# Side-chain swaps in a minibinder against a bacterial DUF2383 domain-containing protein

The starting design was a helical minibinder of 94 residues, set against a largely helical face of a bacterial DUF2383 domain-containing protein.

Target sequence: MEITEVNMSGNEAKTLKNLIHECCDAEEFYQEAAETTDDAGMRRLYSEMKDVHSPIIADLSGQVKNLGEKPDIETTLLGDITSSFGALKAALSTHTDVSLVKSLEEVELKLLQDFYSLYKNDDAVSDETRNILKYHIGMLKEAYAKMKEARQVIVSSVAAA

Starting design: LYIMIIRFFIEEAAELLRQARASSDPEEAEALRRAAKELLEFLLSQVNKRLAVLKKKAKGGDEDVEEEIKELRKLRKRIKDLIEEVEEMERRSQ

Modelled complex:
């Protein structure tokens, strides 16, 4: 009983920490994209999308604490992302926003898939965690749809020009 | 997400090289090649650092890291191939 409960609780916390790191990486990627683009509309989009992930990080971190573990809200890429955008800014591509939106749509899809995969596993998470995941899956579906639409619009605009 | 983000930057470097090949302005082409090379060399350094960390974890019995190591090695090969492409383009422009 005790060994099984600790192992299940430890695995649940580990998977939530992985989701937290993914959301932190996504948040940082959006922040740097907003700082890189010279298009005011794109900057607004990236900034709005960055803000989608903060509540997710907060709720998952709270649940990790409830499971008796310390949440880790650090990104895996903080220094790498900033320096890579610095090098990219020096050379600026005429298609940078097209590439950014495509990549960020893929990021949102990956987050949604990872949340849903954990949500669907009846044995992996407590009911409380499942409810938290369900709520944020709804928000991530909207985030993914928003980035998919943005990609479609920007690709159509380039083709028309 | 580390893999996806690194891949984004690799593909941006590849795009800079495509633009360099298409440019009829030698100064523009050289600037694009230089920017691509700078980015690629930075990415190579970062991927090598990440691989070193993950390989130590794998030796310590952390089985969860093997797929990430595999994917990073693929990215490293692509980075090295693109760097060689830049160096070939530099030789032709002389």
């Amino acid at each position: 009983m005790e060994i099984t409960e600790v192992n299940m609780s430890g695995n649940e916390a580990k998977t939530l920490k992985n989701l937290i790191h993914e959301c932190c990486d996504a948040e940082e990627f959006y922040q740097e994209a907003a700082e890189t683009t010279d298009d005011a509309g794109m900057r607004r989009l990236y900034s709005e999308m960055k803000d989608v992930h903060s509540p997710i990080i907060a709720d998952l971190s709270g649940q990790v604490k409830n499971l008796g573990e310390k949440p880790d809200i650090e990104t895996t890429l903080l220094g790498d992302i900033t320096s890579s955008f610095g090098a990219l800014k020096a050379a600026l591509s005429t298609h940078t926003d097209v590439s950014l939106v495509k990549s960020l749509e893929e990021v949102e899809l990956k987050l949604l898939q990872d949340f849903y995969s954990l949500y669907k596993n009846d044995d992996a998470v407590s009911d409380e965690t499942r409810n938290i995941l369900k709520y944020h899956i709804g928000m991530l579906k909207e985030a993914y749809a928003k980035m998919k639409e943005a990609r479609q619009v920007i690709v159509s605009s380039v083709a028309a020009a | 997400l580390y893999i996806m983000i690194i891949r984004f930057f690799i593909e941006e470097a590849a795009e800079l090289l495509r633009q360099a090949r298409a440019s009829s302005d030698p100064e523009e082409a050289e600037a694009l090649r230089r920017a691509a090379k700078e980015l690629l060399e930075f990415l190579l350094s970062q991927v090598n650092k990440r691989l070193a960390v993950l390989k130590k974890k794998a030796k310590g019995g952390d089985e969860d890291v093997e797929e990430e190591i595999k994917e990073l090695r693929k990215l490293r090969k692509r980075i090295k191939d693109l760097i060689e492409e830049v160096e070939e383009m530099e030789r032709r422009s002389q």

The binder's first helix supplied most of the interface, laying M4, I5, F8 and F9 across a surface that included target F29, I81, F85, L88 and V107. Its second helix placed L39, F42 and Q46 near target D80, S83 and S84. All structures and effects on binding were computed, and none was measured. Each mutant was compared with its parent, the best design so far, and its swaps were carried forward only where stated.

## 1. Positions 8 and 42

The first mutant changed F to Y at positions 8 and 42. Binder F8 had sat among target F29, L88, S99, L100 and S103, and binder F42 against target D80, S83 and S84. The swaps were predicted to weaken binding. Binder Y8 reached target H95 but lost L88, S99 and L100, while binder Y42 moved to target I81. Either added hydroxyl may have disturbed the fit.

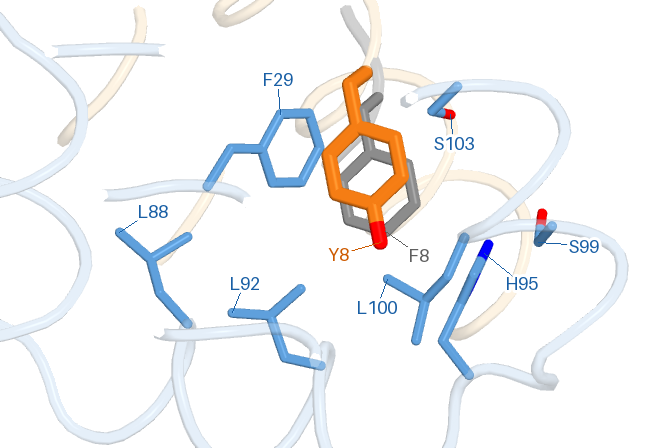
F (gray) to Y (orange) at position 8, with target residues including F29, H95 and S103 in blue. Each close-up shows one of several predicted models, with close polar atoms joined by dashes; the description keeps to bonds found in a majority of the models.

## 2. Position 12

E to D at position 12 shortened a side chain that touched target L88 and hydrogen-bonded to S99. In this mutant, the modelled interaction was disfavoured. The hydrogen bond survived, but the L88 contact disappeared and the binder shifted, perhaps to accommodate aspartate's shorter reach.

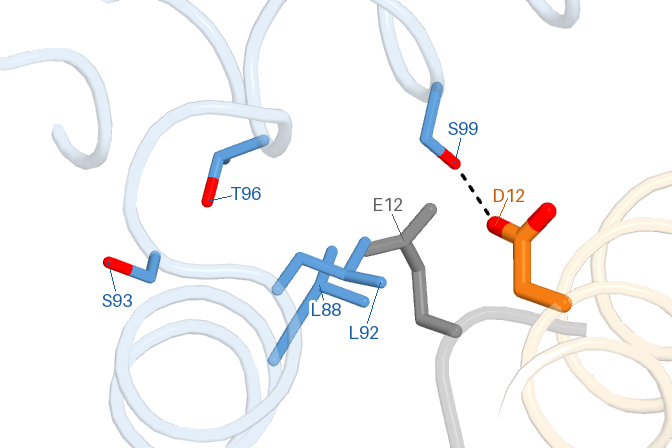
E to D at position 12, with target L88, T96 and S99.

## 3. Positions 1 and 8

L to S at position 1 accompanied F to T at position 8. The leucine had contacted target E22, D25, A26, V107 and K110, and the phenylalanine the patch around target F29 and L100. Predicted binding deteriorated sharply. No reliable bound arrangement emerged, plausibly because two large nonpolar side chains had become small and polar.

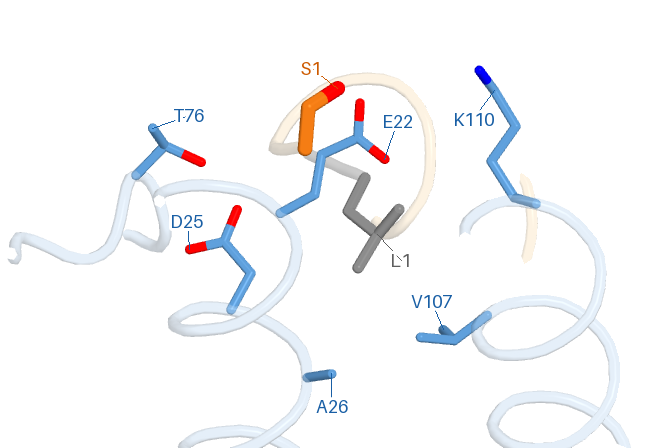
L to S at position 1, with target E22, D25 and V107.

## 4. Position 9

F to Y at position 9 altered a ring resting on target S84 and F85. The swap left expected binding essentially as it was. The tyrosine met target L88 instead, and binder E12 gained a hydrogen bond to target T96. Gains and losses apparently balanced.

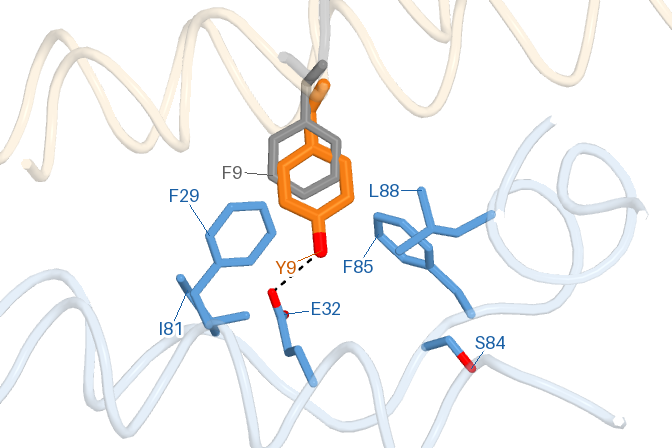
F to Y at position 9, with target S84, F85 and L88.

## 5. Positions 2 and 8

Y to W at position 2, beside target L77, was paired with F to Y at position 8, in the patch around target F29. Together they made the design bind worse in the model. Binder W2 added a hydrogen bond to the backbone of target T76, but binder Y8 again lost target L100. The recurrence suggested a poorly accommodated hydroxyl, although neither mutant isolated it.

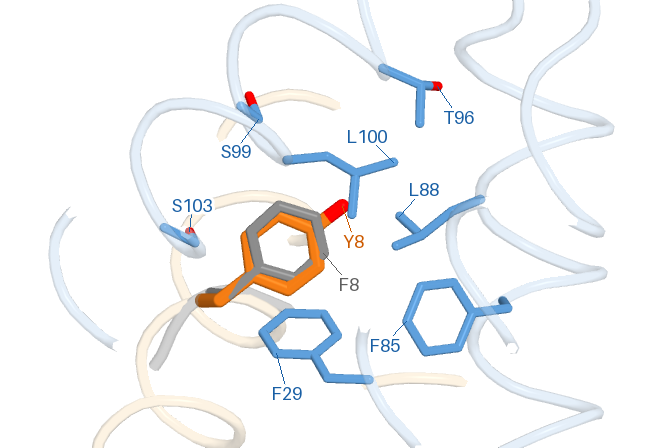
F to Y at position 8, with target F29, L88 and L100.

## 6. Position 46

Q to R at position 46 replaced a neutral side chain lying against target D80. With this swap, interaction was predicted to be favoured. Arginine kept the contact and added a salt bridge to D80, so charge complementarity was the likely cause. This mutant became the parent.

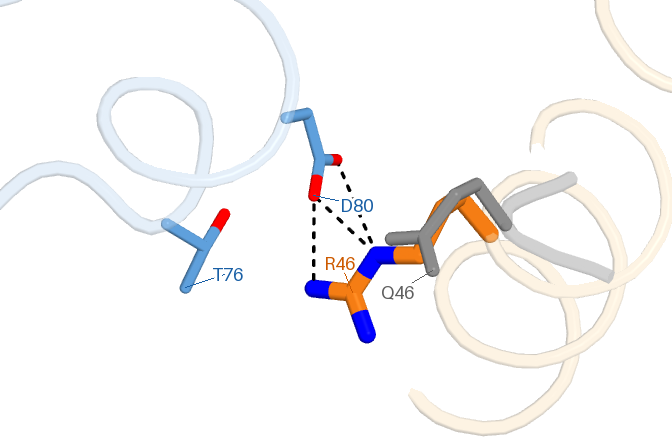
Q to R at position 46, with target T76 and D80.

## 7. Position 9

F to L at position 9 removed a ring that, in this parent, touched target S84, F85 and L88. Computed binding deteriorated. Leucine reached target I81 and F85 but neither S84 nor L88, suggesting that it covered this surface less well than a flat ring.

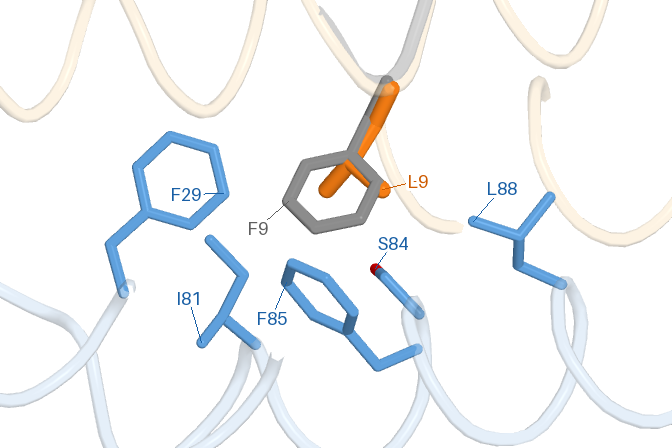
F to L at position 9, with target I81, S84, F85 and L88.

## 8. Positions 12 and 19

E to Q at position 12 came with Q to R at position 19. Binder E12 had engaged target L88 and S99, whereas binder Q19 only grazed target S93. The pair boosted predicted binding and was carried forward. Binder Q12 stayed on target L88 without the S99 hydrogen bond, and binder R19 hydrogen-bonded to the backbone of target A91. The new bond, the removal of a negative charge, or both could have helped.

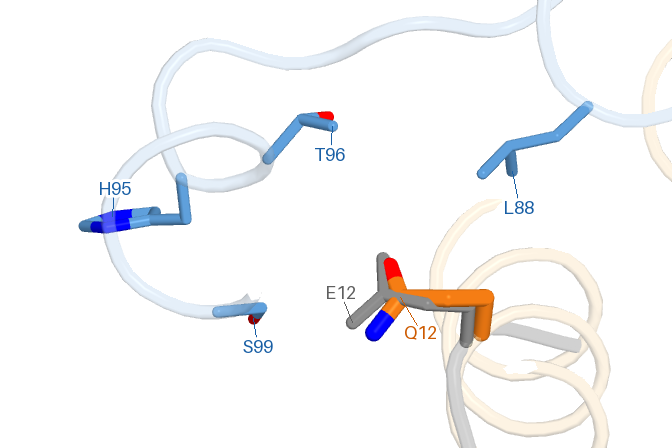
E to Q at position 12, with target L88 and S99.

## 9. Positions 1 and 4

This mutant combined L to M at position 1 with M to I at position 4. The leucine had touched target E22, D25, A26 and V107, and the methionine target E106, V107 and K110. The swaps were predicted to make the design bind better, and both entered the parent. Binder M1 exchanged target A26 for L111, binder I4 kept its predecessor's partners, and binder R7 formed a salt bridge with target E106. A closer nonpolar fit was plausible, but neither swap could be credited alone.

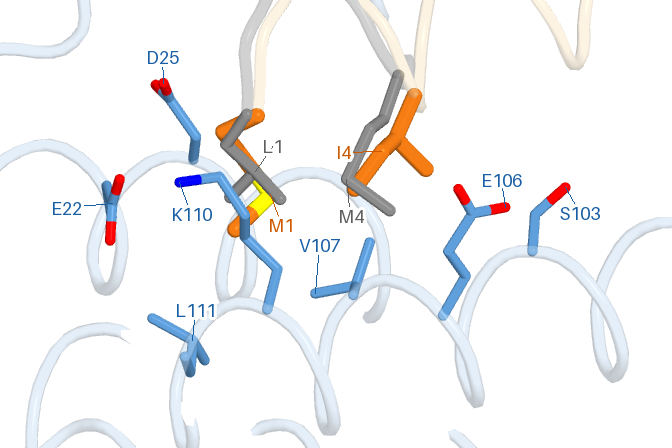
L to M at position 1 and M to I at position 4, with target E106, V107, K110 and L111.

## 10. Positions 1 and 5

M to D at position 1 was joined by I to E at position 5. The methionine had lain against target E22, D25, V107 and L111, and the isoleucine against target F29, L77 and I81. The modelled interaction was strongly disfavoured. Binder D1 found no stable partner, and binder E5 merely brushed target L78. Carboxylates probably suited neither the nonpolar surface nor its acidic neighbours.

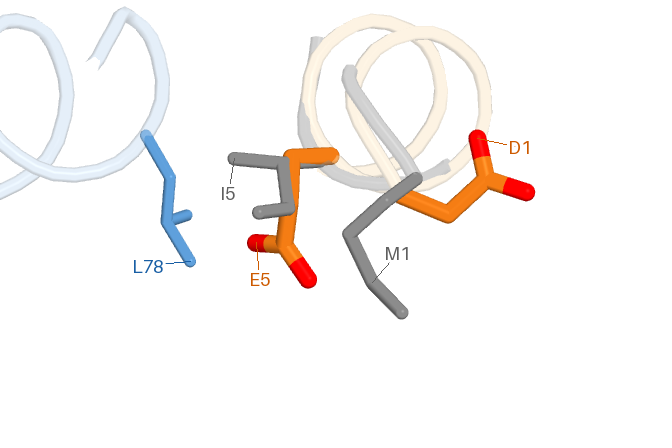
M to D at position 1 and I to E at position 5, with target L78 and the parent overlaid on the new pose.

## 11. Positions 8 and 46

F to W at position 8 enlarged the ring near target F29 and F85, while R to F at position 46 replaced the partner of target D80. Predicted binding deteriorated greatly. Binder W8 hydrogen-bonded to target S99 but lost F85, binder F46 met target L77, and binder I5 left target L77 and I81. Crowding, the missing salt bridge, or both may have been responsible.

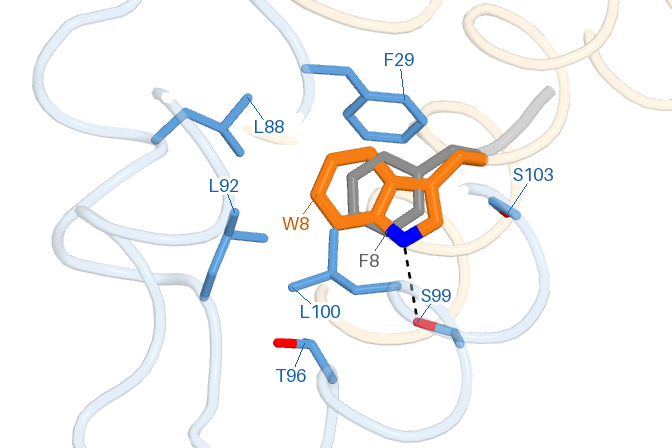
F to W at position 8, with target F29, S99 and L100.

## 12. Position 9

F to M at position 9 replaced the ring spanning target S84, F85 and L88 with a flexible chain. The swap reduced expected binding. Methionine retained S84 and F85 but, like leucine, lost L88. Since tyrosine had been tolerated, the position appeared to prefer an aromatic ring.

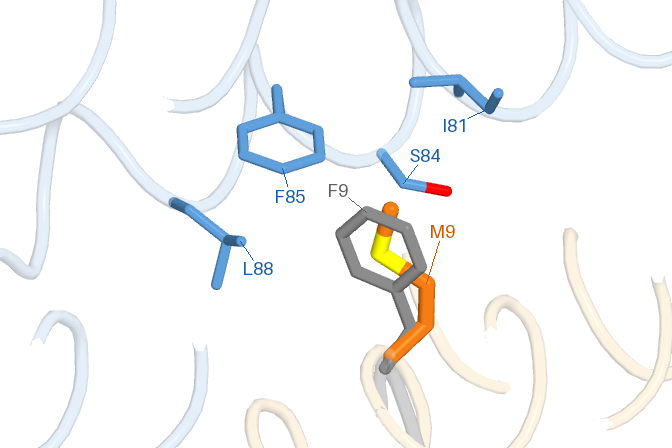
F to M at position 9, with target S84, F85 and L88.

## 13. Position 50

R to Y at position 50 changed a residue in marginal contact with target T76. It made little difference to predicted binding. Tyrosine formed no lasting contact, and there had probably been little to lose.

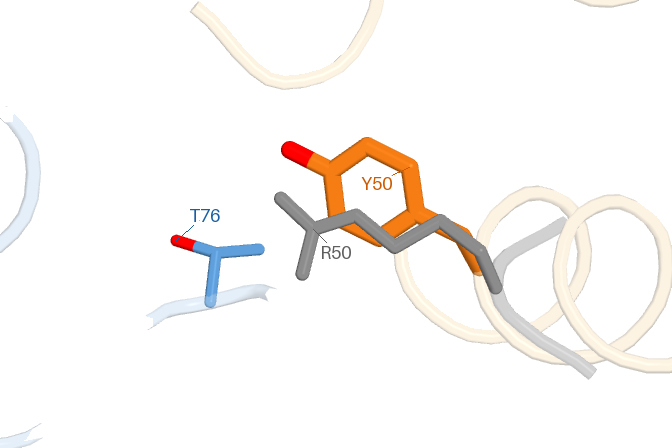
R to Y at position 50, with target T76.

## 14. Position 5

I to G at position 5 removed the side chain nestled among target F29, L77 and I81. Interaction was computed to be strongly disfavoured. Glycine only skimmed target D25 and F29, and binder Y2 lost a hydrogen bond to target D80. Lost nonpolar packing was the likely cause, perhaps compounded by glycine's tendency to destabilise helices.

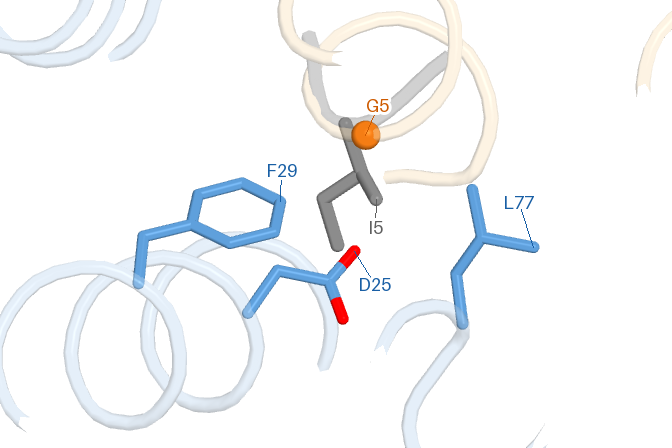
I to G at position 5, with target D25, F29 and L77 and the parent overlaid on the new pose.

## 15. Position 7

R to N at position 7 replaced the salt-bridge partner of target E106. Predicted binding persisted almost unchanged. Asparagine held no consistent contact, while binder D64 regained a salt bridge with target K14 present in the starting design. Either the lost bridge mattered little or the other offset it.

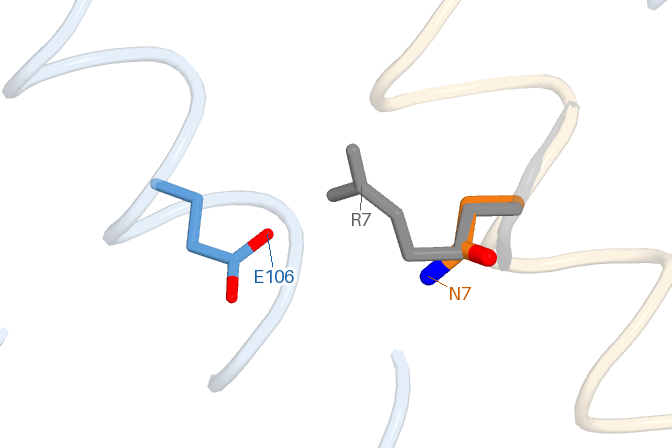
R to N at position 7, with target E106.

## 16. Position 50

R to L at position 50 again changed the residue at the edge of target T76. This left modelled binding about where it was. Leucine reached target L77, but binder Y2 and I5 both lost that residue, so contacts seemed mainly to be redistributed.

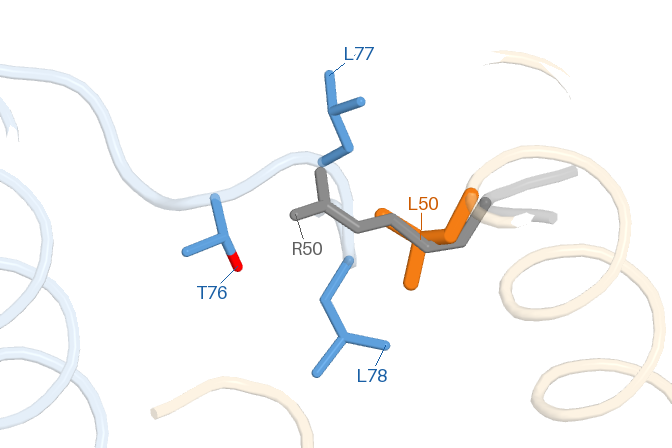
R to L at position 50, with target T76, L77 and L78.

## 17. Position 16

L to M at position 16 altered a side chain resting on target A91. The swap made the design bind better in the prediction, and it was kept. Methionine touched both target A91 and L88, although binder F9 lost the latter. Its longer, unbranched chain probably spanned these nonpolar residues more easily.

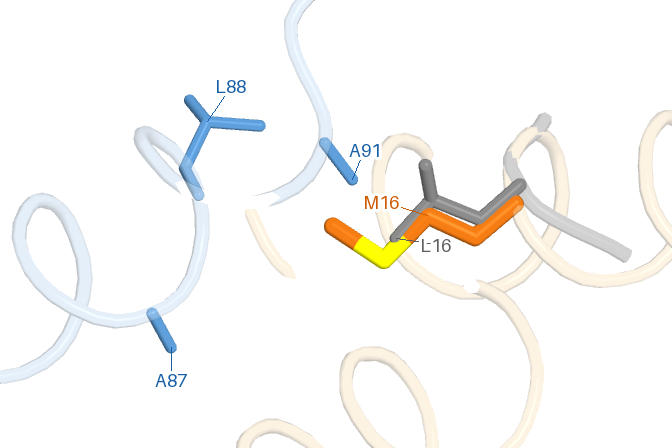
L to M at position 16, with target A87, L88 and A91.

## The final design and the target's preferences

The last mutant was the best overall, with a confidently modelled interface and far better predicted binding than the start. It carried the new residues M1, I4, Q12, M16, R19 and R46.

Final design: MYIIIIRFFIEQAAEMLRRARASSDPEEAEALRRAAKELLEFLLSRVNKRLAVLKKKAKGGDEDVEEEIKELRKLRKRIKDLIEEVEEMERRSQ

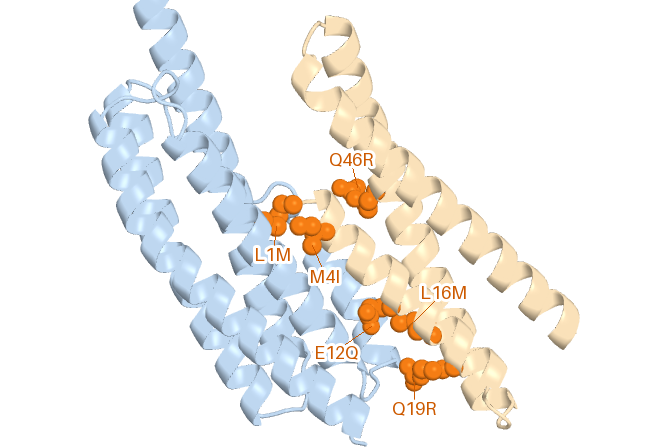
The final complex, with the target pale blue, the binder pale orange and side chains differing from the start as orange spheres.

The predictions favoured a nonpolar stripe along the binder's first helix: isoleucine at position 5 against target F29, L77 and I81, an aromatic ring at position 9, and methionine at position 16 across target L88 and A91. Phenylalanine appeared to suit position 8, although its replacements always came with other swaps. Methionine at position 1 with isoleucine at position 4 was favoured as a pair near target V107.

Among polar contacts, the predictions favoured arginine at binder position 46 opposite target D80, and glutamine at position 12 together with arginine at position 19. Positions 7 and 50 tolerated the swaps tried. The changes to avoid, on this computed evidence, were glycine at position 5, acidic residues together at positions 1 and 5, small polar residues together at positions 1 and 8, loss of the ring at position 9, and aspartate at position 12.